# An Antibody Fv Against the Thiamine Biosynthesis Protein ThiS

Target, thiamine biosynthesis protein ThiS from Actinomycetes: MMIVVNGDRTVLPDETTVAGVLGVLGLPGRGIAVAVDGAVVSRRDWHSPLLDGAEVEILTAVQGG

Starting antibody Fv, numbered sequentially along each chain (H: heavy, L: light; target residues carry no prefix): VH: QVQLVQSGAEVKKPGSSVKVSCKASGGTIGGYRISWVRQAPGQGLEWMGWILPAIGKTNYAQKFQGRVIITADESSNTAYMELNSLKSEDTAVYYCAKLNPYDYDLDGRLVQIVSYIWGQGTMVTVSS VL: DIVLTQTPLSLPVSLGDQASISCRSSQSLDPVIAILRLHWYLQKPGQSPKLLIYKASNRASGVPDRFSGSGSGTDFTLKISRVEAEDLGVYFCSQRLKGYRLTFGAGTKLELK

Modelled complex:
Amino acid sequence: MMIVVNGDRTVLPDETTVAGVLGVLGLPGRGIAVAVDGAVVSRRDWHSPLLDGAEVEILTAVQGG
Amino acid sequence: QVQLVQSGAEVKKPGSSVKVSCKASGGTIGGYRISWVRQAPGQGLEWMGWILPAIGKTNYAQKFQGRVIITADESSNTAYMELNSLKSEDTAVYYCAKLNPYDYDLDGRLVQIVSYIWGQGTMVTVSS
Amino acid sequence: DIVLTQTPLSLPVSLGDQASISCRSSQSLDPVIAILRLHWYLQKPGQSPKLLIYKASNRASGVPDRFSGSGSGTDFTLKISRVEAEDLGVYFCSQRLKGYRLTFGAGTKLELK
């Protein structure tokens, strides 16, 4: 499947999840938020498969300036 | 079905500020981008910025950086746009638009449209 | 930022005419992303914009099949095979940019001769 992660095209196995994307990128789950197609996906839903062409944003939880 | 209802029309003097509200019903705003777009009379659409209320993140168009403040209150399910130091060229209809990542196509399938649900618009007139 | 240039800005027609509206972007996005993020709207007087075509070529729910969209790269086209009275109004292309920033074309007014 093809997805877009922070603006870059990435090819990943079919049925890849948000958690799977974080794993492939070597990112911890702490201190981040994830949006799919512009909307935040709660941590409990990170196990759901992504659709082909999904736009994934990995966002840091930054407070203040 | 999500609906966005905006505050009423306003008449303002140059140099003052306006704060337009956008209240959602039929769905929460928390996890969704709320954009603000304006349209001067007889002109096209101009994006001003967005807020992602769940994480408090904003993004402003360069033209409005320093004059616009977009906020949200999840408890009242309402987004706000404040525009400061008003000038006559700020006379426009101001729209809020909620991002909708998925919708149903004509065959009833859930598809990634990534579209917007628009409020009715708020006319702001800046005149002396 | 990317500028969308629509042509023509005014398109006078008779009912039943074919109409064609162009939208050209100032910069090329990734070809796949460019198509996925290009939408067309119709705005009738006193109304909010309504989605007409999404992802360059897909009709939104309730949009008649006389509307079609095409294009890639920097050049996109909206066509109406036979203009009807309810099609009159202002047509905008839009493109969603990096960071969910939005840009809009200036609009094309479809009006009777």

The structures and binding effects described here, plausible as they may be, are all computed, not measured.

## Around V40, D37 and G38

Round 1. Would H:L52Q, H:Q112V and L:V32Q together be considered an affinity-maturing change to the reference, meaning the best design so far?

Prediction: no, the trio erodes affinity, and the starting design remains the reference. There, H:L52 in CDR-H2 rests against the target's V40, H:Q112 in CDR-H3 hydrogen-bonds to D37, and L:V32 in CDR-L1 only grazes M2 and R9. The model finds no reliable placement for the variant, so its new contacts can't be read. One likely factor is polarity: glutamine suits V40 poorly, and valine cannot hydrogen-bond to D37.

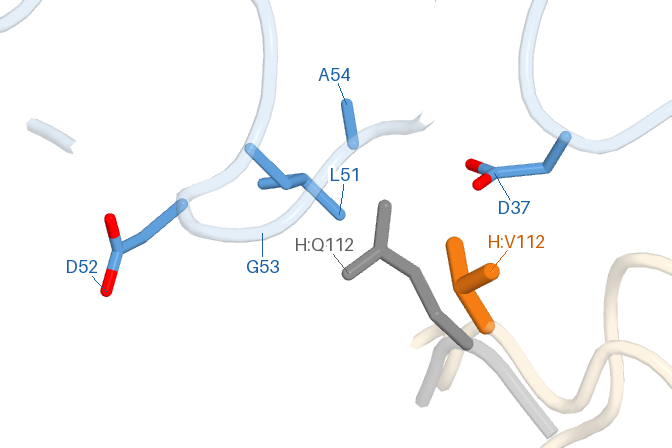
H:Q112V laid onto the earlier design's pose near D37, L51, D52, G53 and A54, with the old side chain gray, the new one orange and the target's residues blue. Dashes in these pictures mark polar contacts in a single prediction; the description keeps to bonds found in a majority of the models.

Round 2. Would L:V32I with L:Y100F strengthen how the binder grips the target?

Prediction: no, it weakens the grip, and the reference stands. L:Y100, in CDR-L3, lies against D37, G38, E55 and E57, and its side chain hydrogen-bonds to E55 and to the backbone of G38. Phenylalanine keeps the ring but has no hydroxyl for those bonds, which may contribute. The variant's pose is uncertain, though, and nothing here separates L:Y100F from its partner.

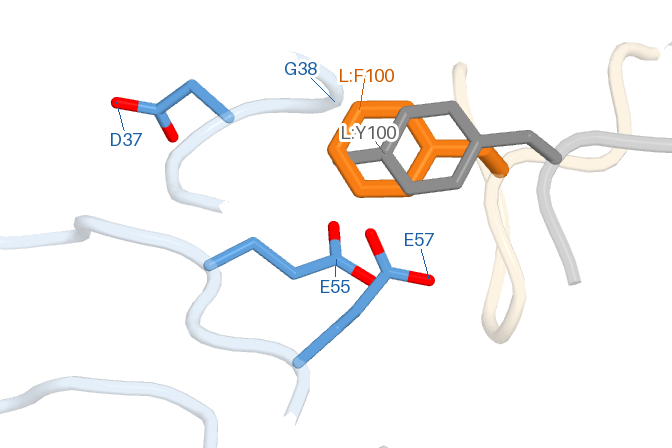
L:Y100F near the target's D37, G38, E55 and E57.

Round 3. Compare the H:L99S, H:V114I variant with the reference: which binds the target more tightly?

Prediction: the reference does, so it is kept. Both residues belong to CDR-H3, with H:L99 against G38 and H:V114 against D37. Serine is smaller and more polar than leucine, so it probably covers G38 less well. H:V114I is a milder swap, and the unclear pose leaves its share of the loss unknown.

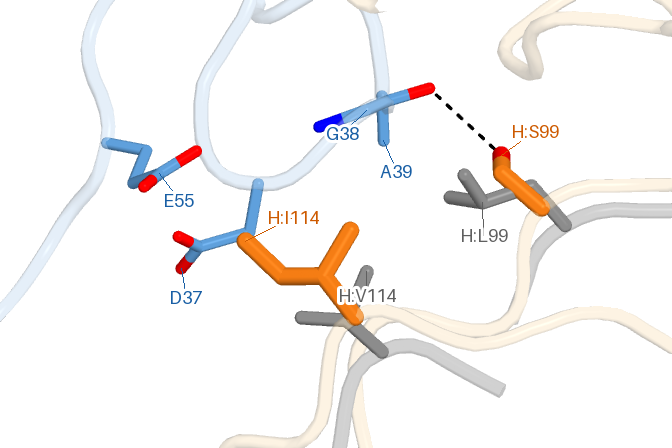
H:L99S and H:V114I near the target's D37, G38, A39 and E55.

Round 4. How would you characterise the impact of H:G31F plus H:R33S on the bound state?

Prediction: the bound state is destabilised, and the reference does not change. Both positions are in CDR-H1. H:G31 pairs with V40, backbone to backbone, while the side chain of H:R33 forms a salt bridge with E57 and hydrogen-bonds to the backbone of G38. Serine offers neither a charge for E57 nor much surface for G38, a plausible part of the loss. What phenylalanine does at 31 is not resolved.

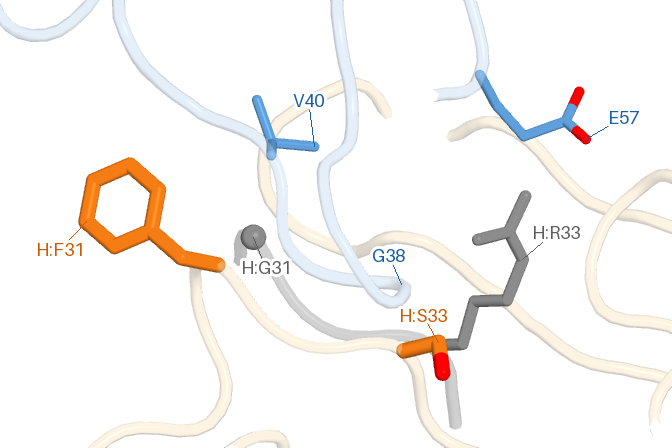
H:G31F and H:R33S near the target's G38, V40 and E57.

Round 5. Would H:G31S and H:L52F, made together, be considered an affinity-maturing change?

Prediction: no, affinity erodes, and the reference holds its place. In the reference, both residues meet V40, H:G31 through its backbone and H:L52 through its side chain. Each replacement is bulkier than the original, so crowding is a reasonable guess. It remains a guess, because the model cannot settle how this variant sits.

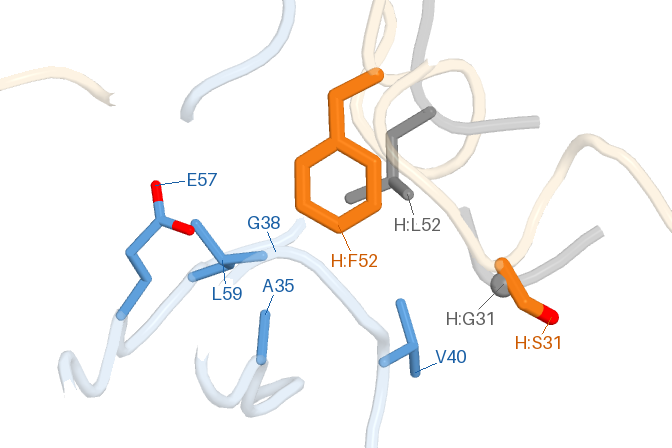
H:L52F and H:G31S near the target's A35, G38, V40, E57 and L59.

## Where both chains meet the acidic residues

Round 6. Would H:L52F, L:R96M and L:Y100G strengthen how the binder grips the target?

Prediction: no, the grip weakens, and the reference is unchanged. H:L52 covers V40, L:R96 in CDR-L3 forms a salt bridge with E55, and L:Y100 contacts D37, G38, E55 and E57. Methionine carries no charge for E55, and glycine has no side chain with which to replace tyrosine's contacts. Those absences probably matter, but the three effects cannot be untangled.

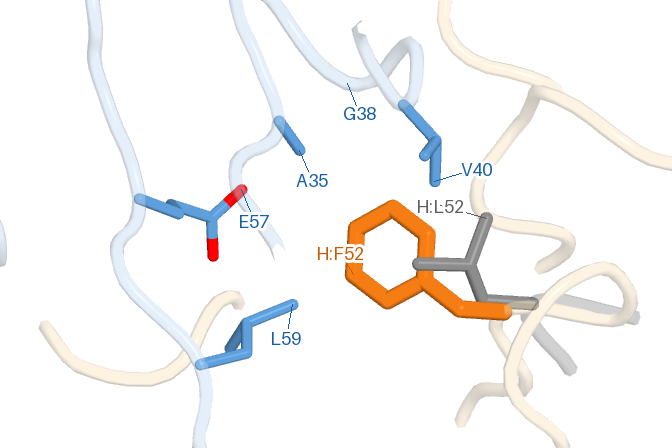
H:L52F near the target's A35, G38, V40, E57 and L59.

Round 7. Compare the H:R33E, H:Q112I, H:V114H variant with the reference: which binds the target more tightly?

Prediction: the reference does, and it carries on. H:R33 forms a salt bridge with E57, H:Q112 hydrogen-bonds to D37, and H:V114 lies against D37. Glutamate at H:33 would set a negative charge near the negative E57, so repulsion is a likely contributor. No trustworthy pose shows what isoleucine and histidine do instead.

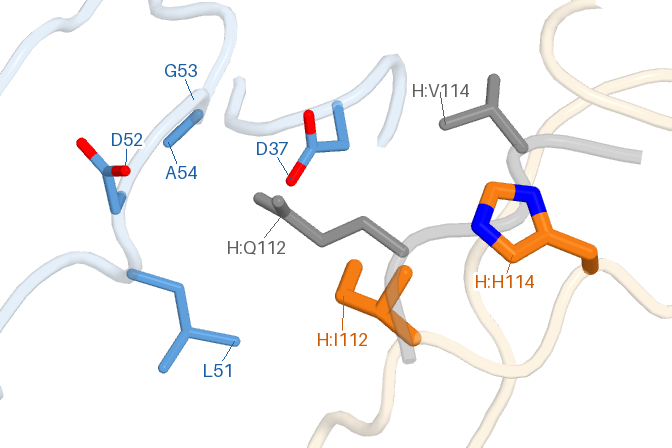
H:Q112I and H:V114H laid onto the earlier design's pose near D37, L51, D52, G53 and A54.

Round 8. How would you characterise the impact of H:L99I, L:R37Q and L:Y100E on the bound state?

Prediction: the bound state is destabilised, and the reference survives. H:L99 covers G38, L:R37 in CDR-L1 forms a salt bridge with E55, and L:Y100 touches both E55 and E57. The variant removes a positive charge and adds a negative one beside these glutamates, which plausibly hurts. Its contacts are too uncertain to show whether H:L99I matters too.

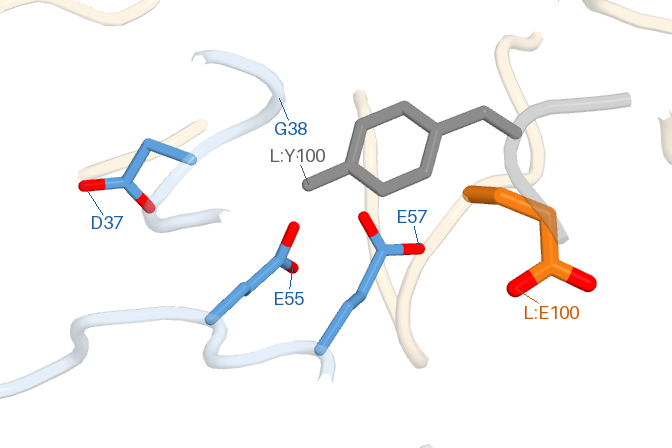
L:Y100E near the target's D37, G38, E55 and E57.

Round 9. Would H:R33Y, H:Q112R and H:V114R together be considered an affinity-maturing change?

Prediction: yes, the trio matures affinity and becomes the new reference. H:Y33 gives up arginine's salt bridge with E57 but still covers G38. H:R112 now forms a salt bridge with D37 and hydrogen-bonds to the backbone of D52 and G53. H:R114 forms salt bridges with D37 and E55 and hydrogen-bonds to the backbone of G53. Elsewhere, L:K98 gains a salt bridge with D8, while H:Y102 loses L51 and L:Y100 no longer packs against D37 or E55. The likeliest reason is two positive charges meeting an acidic surface, though the mutations arrive together.

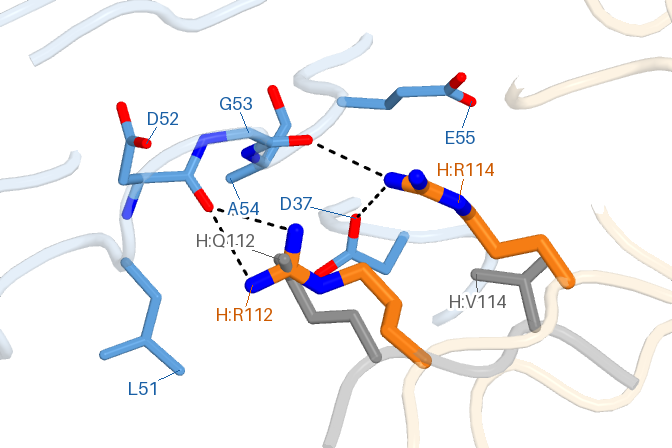
H:Q112R and H:V114R near the target's D37, L51, D52, G53, A54 and E55.

Round 10. Would H:Y33E, H:R112D and L:K98H strengthen how the binder grips the target?

Prediction: no, the grip weakens by a wide margin, and the round 9 design remains the reference. There, H:Y33 covers G38, H:R112 holds D37, and L:K98 in CDR-L3 pairs with D8. Aspartate at H:112 would reverse the charge facing D37, so attraction probably turns to repulsion. The new pose is unresolved, and the individual shares are unknown.

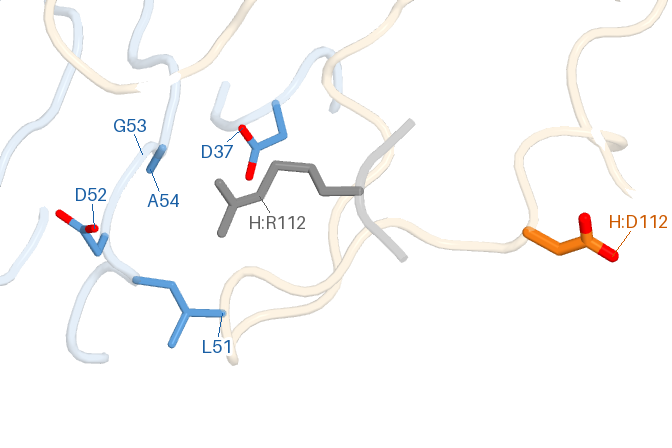
H:R112D laid onto the earlier design's pose near D37, L51, D52, G53 and A54.

Round 11. Compare the H:Y32N, H:R114N, L:I33Y variant with the reference: which binds the target more tightly?

Prediction: the reference does, by a large margin, and it stays. H:Y32 in CDR-H1 lies on A39, H:R114 forms salt bridges with D37 and E55, and L:I33 in CDR-L1 lies on V4. Asparagine is neutral, so it cannot replace arginine's salt bridges, a probable part of the loss. With no dependable pose, the other two mutations can be neither blamed nor cleared.

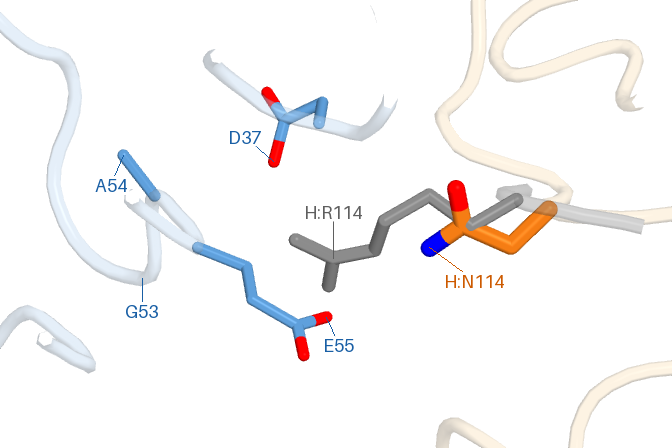
H:R114N near the target's D37, G53, A54 and E55.

## CDR-L3, and residues at the edge of contact

Round 12. How would you characterise the impact of H:Y104R with L:Y100F on the bound state?

Prediction: the bound state is stabilised, and this variant becomes the reference. H:104, in CDR-H3, has no steady target contact before or after. L:F100 still lies against G38 and E57 but loses tyrosine's hydrogen bonds to E55 and the G38 backbone. H:Y102 also loses its bond to D37, while H:K57 gains contact with L59 and L:I33 with R9. These contacts do not clearly explain the gain. They do suggest that losing the hydroxyl at L:100 is not decisive in this setting, although L:Y100F was part of a weaker pair in round 2.

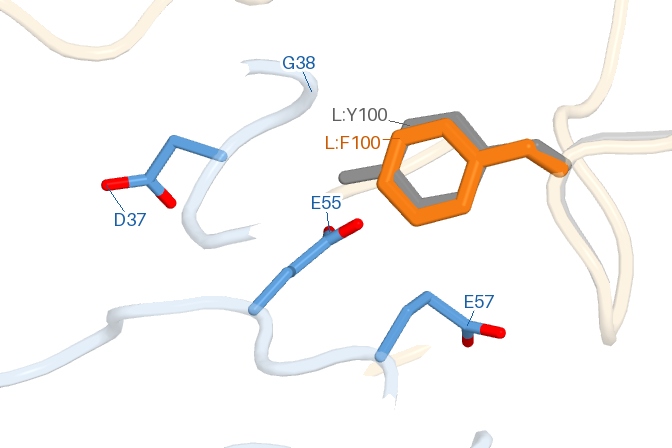
L:Y100F near the target's D37, G38, E55 and E57.

Round 13. Would H:I113T, H:S115T and L:L36M be considered an affinity-maturing change?

Prediction: yes, affinity matures by a large step, and the reference moves to this design. H:113 and H:115, in CDR-H3, have no steady target contact with either side chain. L:L36, in CDR-L1, merely brushes M2, whereas L:M36 lies against E55. Meanwhile, L:K98 loses its packing on N6. One new contact hardly accounts for so large a gain, and the contacts offer no fuller explanation.

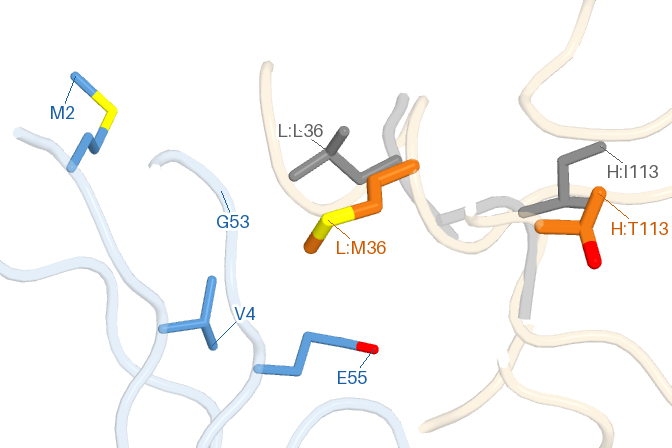
L:L36M and H:I113T near the target's M2, V4, G53 and E55.

Round 14. Would H:I34V, H:K57M and L:G99S strengthen how the binder grips the target?

Prediction: no, binding stays roughly where it was, and the reference is retained. H:34, in CDR-H1, has no steady contact either way, and L:99, in CDR-L3, grazes E57 in both versions. In CDR-H2, lysine's hydrogen bond to the T60 backbone gives way to methionine's packing on L59, while H:I55 loses L59. A polar contact traded for a greasy one may roughly balance.

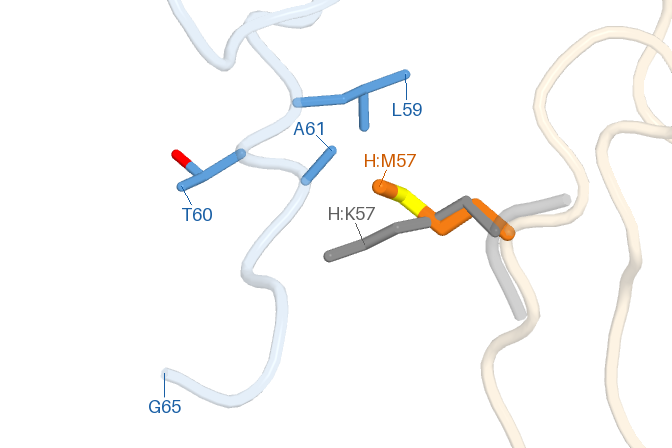
H:K57M near the target's L59, T60, A61 and G65.

## D37, E55 and R9 from both chains

Round 15. Compare the H:R112M, L:D30W variant with the reference: which binds the target more tightly?

Prediction: the reference does, by a wide margin, and it is kept. H:R112 forms a salt bridge with D37, and L:D30 in CDR-L1 forms one with R9. Both replacements are uncharged, so both pairings would be lost, which probably explains much of the drop. How the new side chains sit is unclear, and the damage cannot be divided between them.

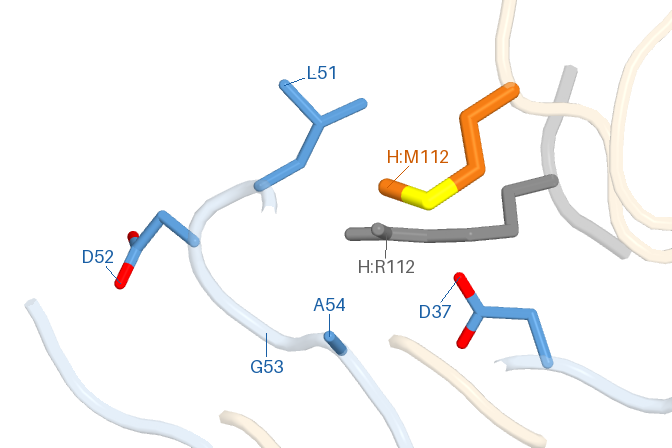
H:R112M near the target's D37, L51, D52, G53 and A54.

Round 16. How would you characterise the impact of H:Y33R, H:P101Y and H:R114K on the bound state?

Prediction: the bound state is strongly destabilised, and the reference stays put. H:Y33 covers G38, H:P101 in CDR-H3 lies on D37, and H:R114 bridges D37 and E55. Lysine keeps arginine's positive charge, so simple charge loss is not the answer. Without a clear pose, the contacts do not show which change does the harm.

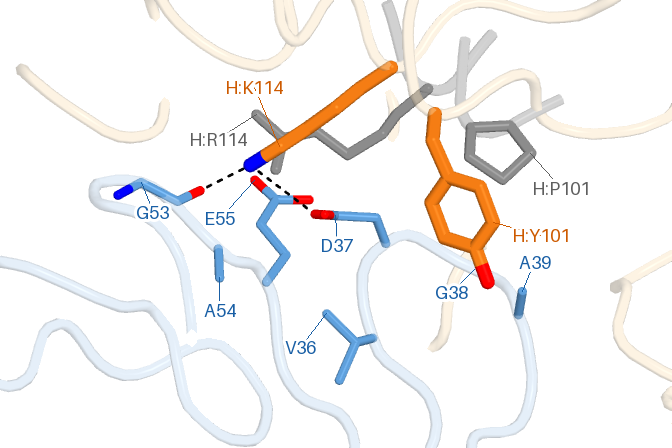
H:R114K and H:P101Y near the target's V36, D37, G38, A39, G53, A54 and E55.

Round 17. Would H:L99I together with L:D30E be considered an affinity-maturing change?

Prediction: no, it erodes affinity, and the reference continues. This time the model does place the variant: H:I99 still covers G38, and L:E30 still packs against R9 and forms its salt bridge. The listed contacts are the same before and after, so they do not explain the loss.

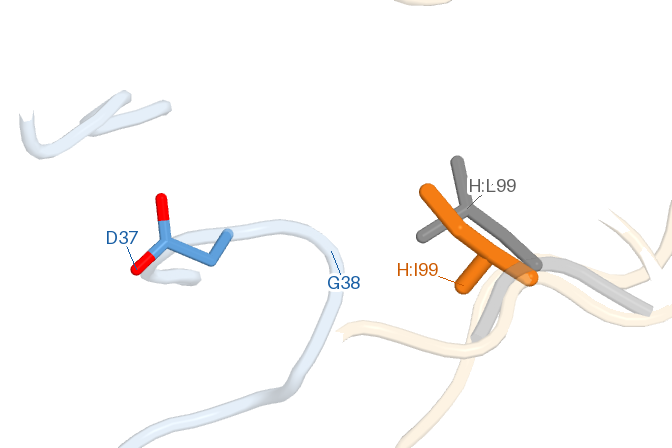
H:L99I near the target's D37 and G38.

Round 18. Would H:Y33D and L:I33L strengthen how the binder grips the target?

Prediction: no, the grip weakens greatly, and the reference is unchanged. H:Y33 covers G38, and L:I33 lies against V4 and R9. Aspartate lacks tyrosine's aromatic surface and brings a negative charge towards the E57 side, a likely contributor. L:I33L is a subtle swap whose effect is hidden by its partner and by the unresolved pose.

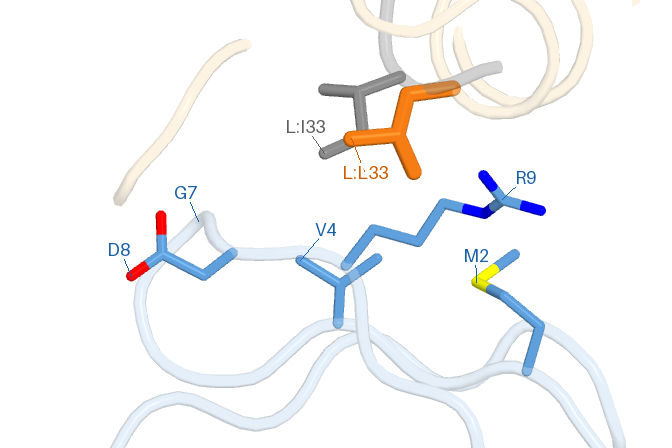
L:I33L near the target's M2, V4, G7, D8 and R9.

## The whole interface

The best design overall is the one from round 13, predicted to bind far better than the start. It combines H:R33Y, H:Q112R, H:V114R, H:Y104R, L:Y100F, H:I113T, H:S115T and L:L36M.

Final design: VH: QVQLVQSGAEVKKPGSSVKVSCKASGGTIGGYYISWVRQAPGQGLEWMGWILPAIGKTNYAQKFQGRVIITADESSNTAYMELNSLKSEDTAVYYCAKLNPYDRDLDGRLVRTRTYIWGQGTMVTVSS VL: DIVLTQTPLSLPVSLGDQASISCRSSQSLDPVIAIMRLHWYLQKPGQSPKLLIYKASNRASGVPDRFSGSGSGTDFTLKISRVEAEDLGVYFCSQRLKGFRLTFGAGTKLELK

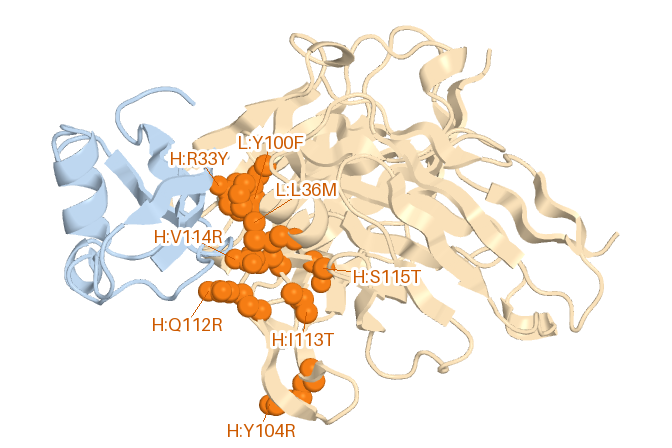
The whole final complex, with the target pale blue, the binder pale orange and the side chains that differ from the start as orange spheres.

What does this target want from a binder? The predictions favor positive charge facing D37 and E55. Arginine at H:112 and H:114 belongs to the improved designs, while the neutral or acidic replacements tried there all appear in weaker ones. Lysine at H:114 also appears in a much weaker variant, so arginine is the safer choice. L:R37 and L:R96 add salt bridges to E55. On the opposite side of the charge balance, L:D30 pairs with R9 and L:K98 with D8.

Around G38 to V40, the predictions favor compact, mostly nonpolar contact: glycine at H:31, leucine at H:52 and H:99, and tyrosine at H:32 and H:33. At L:100 an aromatic ring fits the best designs, with phenylalanine's value depending on its setting. L:I33 covers V4 and R9, and H:57 accepts lysine or methionine about equally in the one combination tested.

The things to avoid are acidic side chains near D37, E55 and E57, and the loss of arginines that already hold an acidic partner. Because every round changes several residues at once, these remain lessons about combinations, and the large gain of round 13 is still mostly unexplained.